Scientist: The target is a winged helix-turn-helix domain-containing protein from Providencia, possibly just one domain of it, and the binder is a nanobody.

Target sequence: MTDLPTVQNLMDNIDYNEKESMILLSGNVVYNPLKRTLSREKNVVNLSENESCLLKLLLIKTNSKREVMYEIWEKRGTIVTESSYYKLVRQLRQSFKKVDSMKI

Starting nanobody: QVQLVESGGGLVQAEGSLRLSCLVSGDIDDNHTMGWYRQAPGKQREFVARITFFGILIYADSVRGRFTISKDNSKKTLYLQMGSLQPEDTAVYYCRLDFDRDYWGQGTQVTVSS

Backbone model:
């Protein structure tokens, strides 16, 4: 198999096979959930654990703020405020901007 | 208060094209995700396309290559350009926005005749 799986292909197989470690997003950005990286051409950006978790949630389905806060923090016993959510969203957005604008 | 109003639905022949619009009213920031869902008679609502707050476009396999999602921030409008339409695309199409909570439009009917 010469092509990377798309988001939709992995959404259809989310509980099936963890051997696929890379997901092709639009804009030729590749997400590696195992390494927690975004890459485009030669540019690589590392994601925090929470950024990677947020990205996975948003790729699978649309999530409200409350759903995200539950999945990332409250499910694991951490109580946070909405400011934590907005900070995380901002961090992930910045990571995508970095992979898009980084040059060698 | 955020509201979503879909438009652009109608009757179209198979292999035809149609463009749906979703106007967003109310105060929102840039940290939102928008998308399109559809519901055919007797079926559950299904995902069609999404554009994330980081600019990634996601499509259901059934529409990939035929539909294009886009957003015009100056007009506060989400679009779905639908091409190569087939009778199986017949459904009510809903706009969705995820911001501080989830918001849905009332839907617009798309009917594709064979």
């Amino acid at each position: 198999m010469t092509d990377l799986p798309t988001v939709q292909n992995l959404m259809d197989n989310i509980d099936y096979n963890e051997k696929e470690s890379m997901i092709l997003l639009s804009g030729n950005v590749v997400y590696n959930p195992l390494k927690r990286t975004l890459s485009r051409e030669k540019n690589v950006v590392n994601l925090s654990e929470n950024e990677s978790c947020l990205l996975k949630l948003l790729l699978i389905k649309t999530n409200s703020k409350r759903e995200v806060m539950y999945e990332i923090w409250e499910k694991r016993g951490t109580i946070v405020t909405e400011s934590s959510y907005y900070k995380l969203v901002r961090q992930l957005r910045q990571s995508f901007k970095k992979v898009d604008s980084m040059k060698i | 208060q955020v509201q979503l109003v879909e438009s652009g639905g109608g009757l179209v022949q198979a292999e035809g094209s149609l463009r749906l619009s979703c106007l967003v009213s109310g105060d929102i920031d840039d940290n939102h995700t928008m998308g399109w869902y559809r519901q055919a008679p007797g079926k559950q609502r299904e995902f069609v396309a999404r554009i994330t707050f980081f600019g990634i476009l996601i499509y259901a396999d059934s529409v990939r290559g035929r539909f294009t999602i886009s957003k015009d921030n100056s007009k506060k409008t989400l679009y779905l350009q639908m091409g190569s339409l087939q009778p199986e695309d017949t459904a009510v199409y809903y706009c969705r926005l995820d911001f501080d909570r989830d918001y849905w439009g009332q839907g617009t009917q798309v009917t594709v005749s064979s």

Where is the site?

Colleague: Mostly on the target's helices, including L58, L59, Y86, V89, R93 and F96, plus a loop from K61 to S64. Both chains are numbered sequentially, without an antibody numbering scheme. All structures and binding outcomes here are computed from modeled complexes, not measured.

Scientist: Take F54L, in the binder's CDR2. The phenylalanine rests against target L55, L58, L92 and F96. What happens?

Colleague: Predicted binding is much stronger, and this becomes the working design. Leucine keeps target L58, L92 and F96, trading L55 for R93, while binder I56 picks up target L59. A smaller, branched side chain probably fits this hydrophobic patch more comfortably.

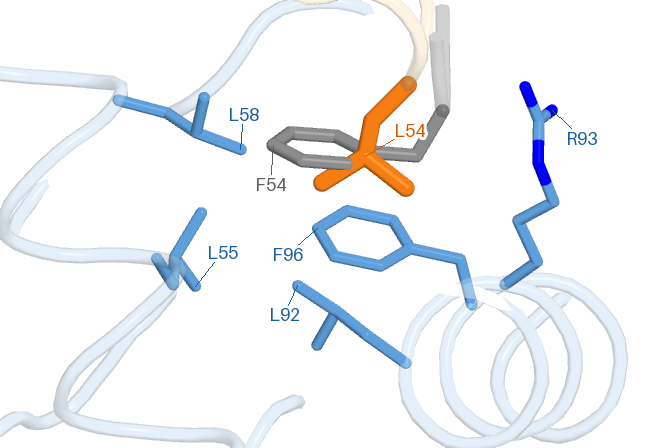
F54L beside target L55, L58, L92, R93 and F96, with the old side chain gray, the new one orange and target residues blue. Only one of the repeated predictions is pictured each time, with dashes for its possible hydrogen bonds; only those that persist from model to model count as bonds in the text.

Scientist: What about N31V in CDR1? The asparagine contacts target V89 and hydrogen-bonds to R93.

Colleague: That swap is predicted to boost binding, so it carries forward. Valine gives up the hydrogen bond but lies against target Y85, Y86 and V89, which likely suit a nonpolar partner. Nearby, binder D29 now engages target Y86, and binder D30 forms a salt bridge with target R93.

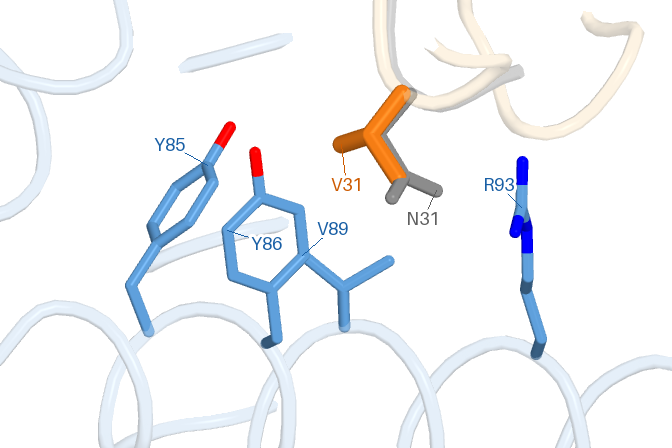
N31V with target Y85, Y86, V89 and R93.

Scientist: And Y59N, where the CDR2 tyrosine only grazes target Q8?

Colleague: It is predicted to be neutral, and tyrosine stays. Asparagine is just as marginal against Q8, so the ring seems to contribute little.

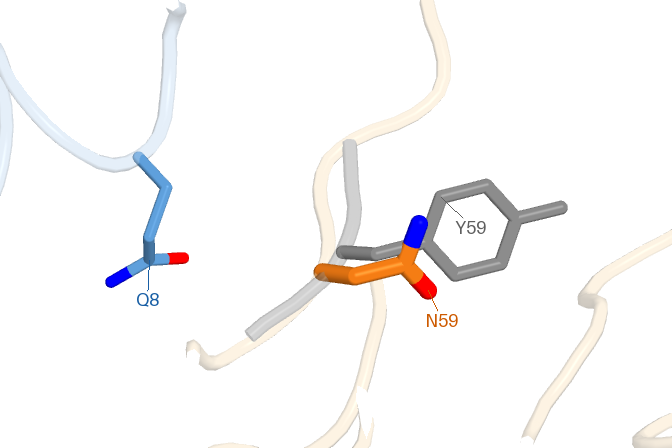
Y59N with target Q8.

Scientist: Binder L54 sits against target L58, L92, R93 and F96. How does L54S fare?

Colleague: The predicted effect is strongly negative. No reliable binding pose emerges, so there are no new contacts to describe. Serine is presumably too small and polar to cover that greasy surface.

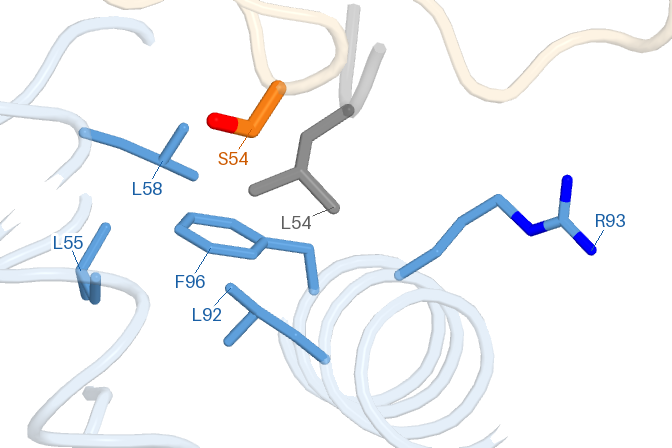
L54S with target L55, L58, L92, R93 and F96.

Scientist: From that same leucine and its contacts, what does L54F do with V31 in place?

Colleague: Predicted binding is far weaker. Phenylalanine regains target L55 in place of R93, while neighboring binder F53 loses the target's own L54. The contact changes are modest for such a drop, but the preference for leucine holds with either residue at binder position 31.

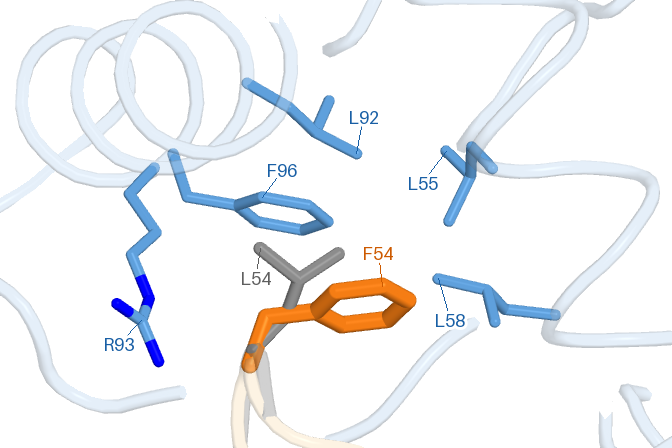
L54F with target L55, L58, L92, R93 and F96.

Scientist: In CDR3, binder R101 just brushes target S64. What of R101K?

Colleague: Predicted binding is about the same. Lysine preserves the positive charge and the faint contact with S64.

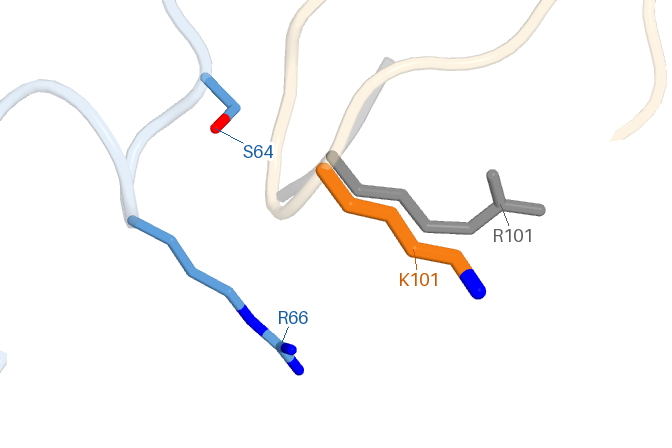
R101K with target S64 and R66.

Scientist: And R101Q, replacing that same lightly touching arginine?

Colleague: It is also predicted to be neutral, so arginine remains. Glutamine skims target S64 too, suggesting that charge matters little at this edge of the interface.

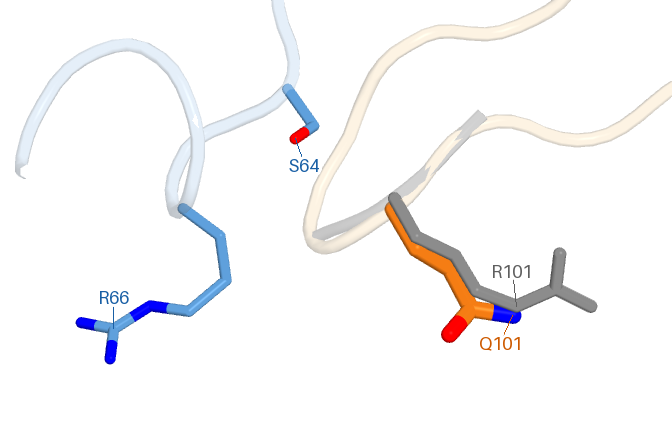
R101Q with target S64 and R66.

Scientist: CDR3's D98 lies against target T62 and N63, near the similarly charged E67. What does D98E do?

Colleague: The predicted effect is negligible, and aspartate is kept. Glutamate still contacts target T62 and hydrogen-bonds to the N63 backbone, but binder R50 stops pressing against target K61 and T62. The gains and losses may cancel.

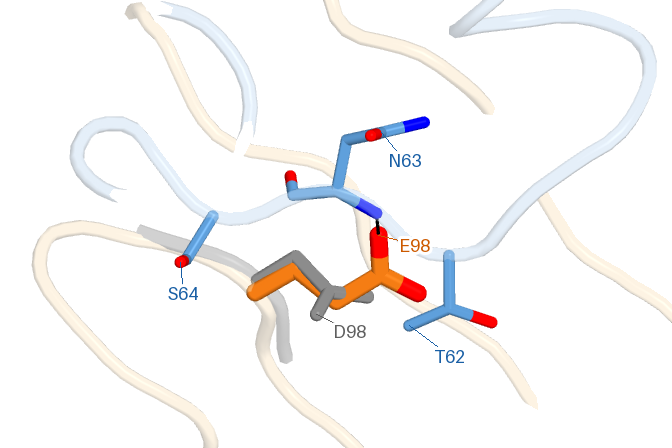
D98E with target T62, N63 and S64.

Scientist: How about I56T in CDR2? The isoleucine meets target L59 and F96.

Colleague: It is predicted to diminish binding. Threonine hardly reaches target L59 and leaves F96, and binder F47 loses target M11. New contacts from binder T33 and D98 to the target loop apparently cannot make up for the lost hydrophobic surface.

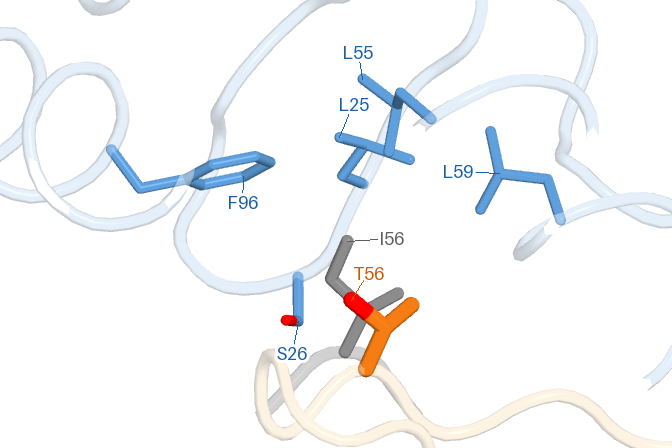
I56T with target L25, S26, L55, L59 and F96.

Scientist: CDR1's D29 rests on target Y86 and hydrogen-bonds to it. What follows from D29L?

Colleague: The swap is predicted to be highly deleterious. Leucine finds no stable contact with the target. Binder D30 also loses its salt bridge to target R93, and binder V31 loses target Y85 and Y86. The aspartate's hydrogen bond, which leucine's side chain cannot make, may hold this stretch of CDR1 in position.

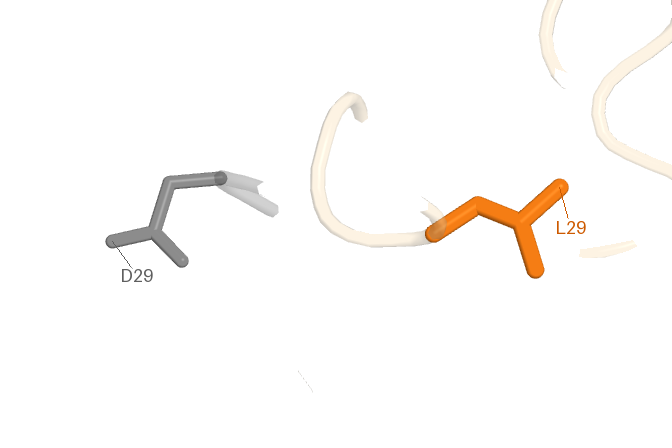
D29L, with the old binder laid onto the new pose and no target residue near enough to draw.

Scientist: What about G55E? That CDR2 glycine scarcely touches target S26.

Colleague: Predicted binding is essentially unchanged, and glycine stays. Glutamate makes the same glancing contact, so its side chain probably points toward solvent.

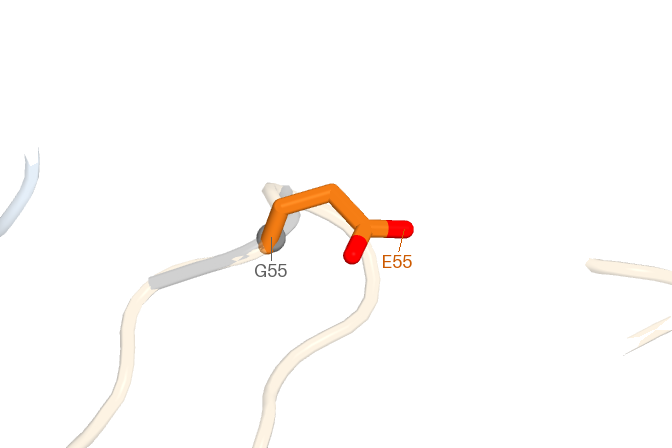
G55E, with no target residue near enough to draw.

Scientist: Consider L54Y, again replacing the leucine that contacts target L58, L92, R93 and F96.

Colleague: It is predicted to diminish binding sharply, and the model settles on no dependable pose. Tyrosine brings both a bulky ring and a polar hydroxyl. Taken with serine and phenylalanine, this suggests that the patch favors a medium-sized aliphatic side chain.

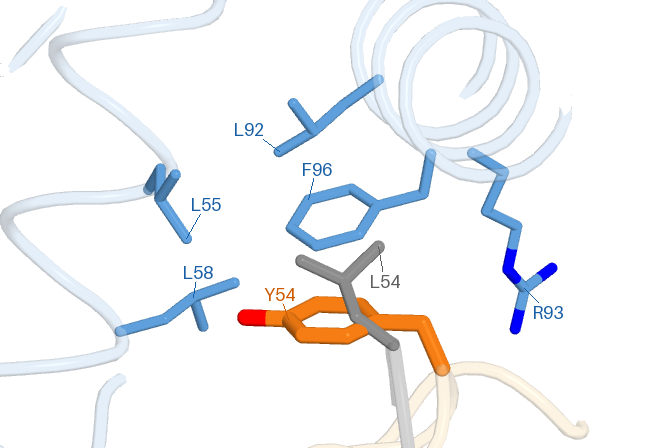
L54Y laid onto the earlier design's pose, with target L55, L58, L92, R93 and F96.

Scientist: Next door, binder F53 contacts target L54, L58 and V89, and its backbone hydrogen-bonds to R93. How does F53L do?

Colleague: The predicted effect is positive, and it joins the working design. Leucine lets go of target L54 but keeps L58, V89 and the bond to R93. No added contact explains the gain, though a smaller side chain may sit with less strain.

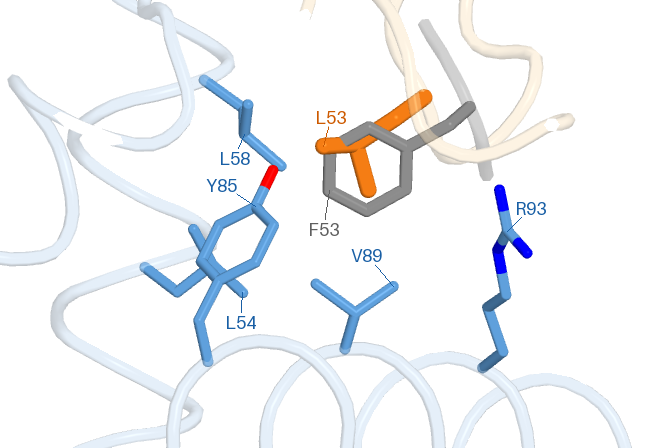
F53L with target L54, L58, Y85, V89 and R93.

Scientist: And L53P, replacing that leucine against target L58, V89 and R93?

Colleague: Predicted binding is weaker, so leucine stays. Proline retains target L58 and the backbone bond to R93 but loses V89. It may be too short or too rigid here, and gains elsewhere, including a salt bridge from binder D29 to target K65, do not compensate.

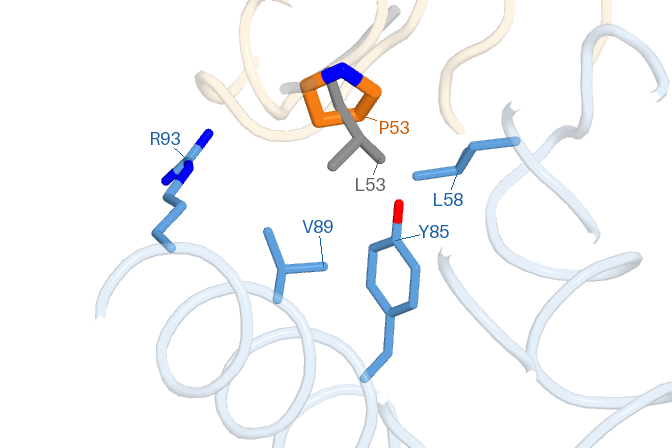
L53P with target L58, Y85, V89 and R93.

Scientist: CDR2's R50 hydrogen-bonds to the backbone of target L58 and L59 and lies along K61 and T62. What does R50E do?

Colleague: The predicted effect is large and negative. Glutamate makes only a hydrogen bond to target T62, and the pose shifts, separating binder F47, I58 and R64 from target M11, L59 and Q8, respectively. Arginine likely anchors the binder by donating hydrogen bonds to backbone carbonyls near the helix end, which a carboxylate cannot do.

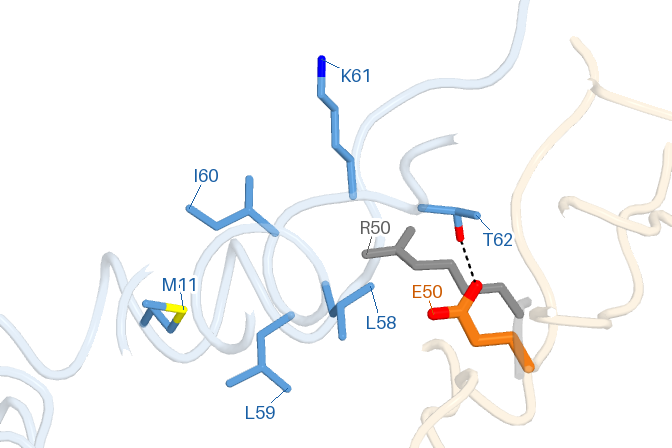
R50E with target M11, L58, L59, I60, K61 and T62.

Scientist: CDR3's F99 shares a backbone-to-backbone hydrogen bond with target K65. What about F99E?

Colleague: It is predicted to be deleterious. That bond survives, but binder R50 no longer rests on target T62, nor binder D98 on target N63. The cause is unclear, though an acid beside D98 might unsettle the loop.

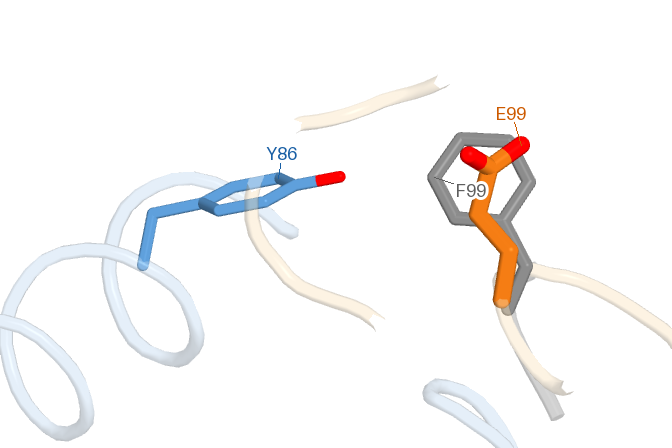
F99E with target Y86.

Scientist: And R96E, where the CDR3 arginine leans on target T62?

Colleague: Predicted binding is much weaker. Glutamate is almost clear of T62. Binder R50 trades its bonds to the target L58 and L59 backbone for one to T62, and binder D98 moves its hydrogen bond from target T62 to the S64 backbone. Reversing the charge seems to reorganize this whole polar network.

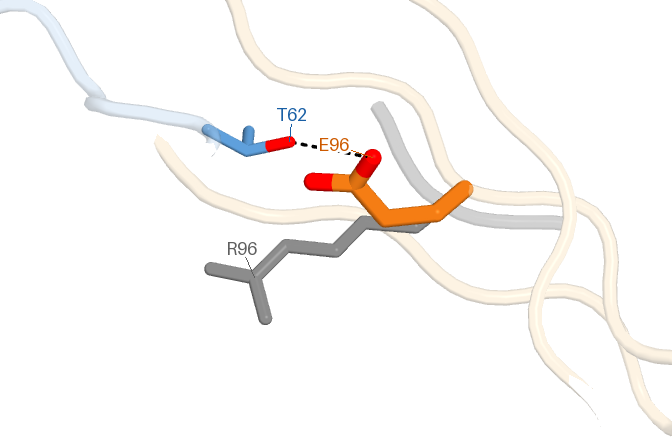
R96E with target T62.

Scientist: Which design comes out best overall?

Colleague: The one combining N31V, F53L and F54L. Its modeled interface is confident, and its predicted binding is far stronger than the starting nanobody's.

Final sequence: QVQLVESGGGLVQAEGSLRLSCLVSGDIDDVHTMGWYRQAPGKQREFVARITLLGILIYADSVRGRFTISKDNSKKTLYLQMGSLQPEDTAVYYCRLDFDRDYWGQGTQVTVSS

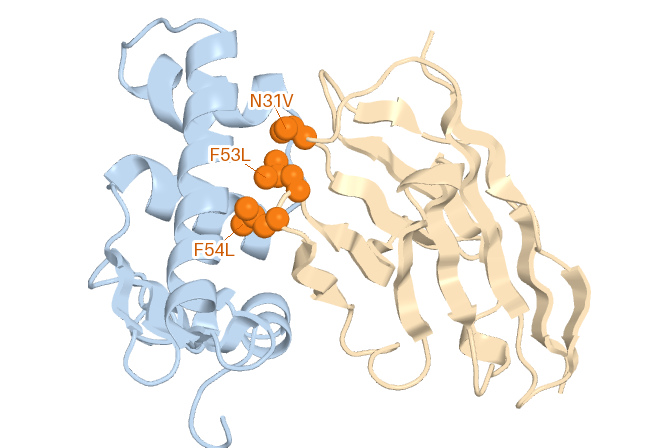
The whole final complex, with the target pale blue, the binder pale orange and the side chains that differ from the start shown as orange spheres.

Scientist: So what does this target want from a binder?

Colleague: The predictions favor aliphatic side chains against its helices: leucines at binder positions 53 and 54 for the surface around target L58, V89, L92 and F96, isoleucine at 56 for target L59, and valine at 31 for target Y85, Y86 and V89.

Around those, they favor specific polar partners. Binder D29 bonds to target Y86, binder D30 pairs with target R93, and binder R50 and R96 hold the region from target L58 to T62. Binder positions 55, 59, 98 and 101 tolerate the swaps tried, with no predicted gain.

The predictions argue against aromatic rings at binder 53 and 54, proline at 53, small polar residues at 54 and 56, leucine at 29, and glutamate at 50, 96 or 99.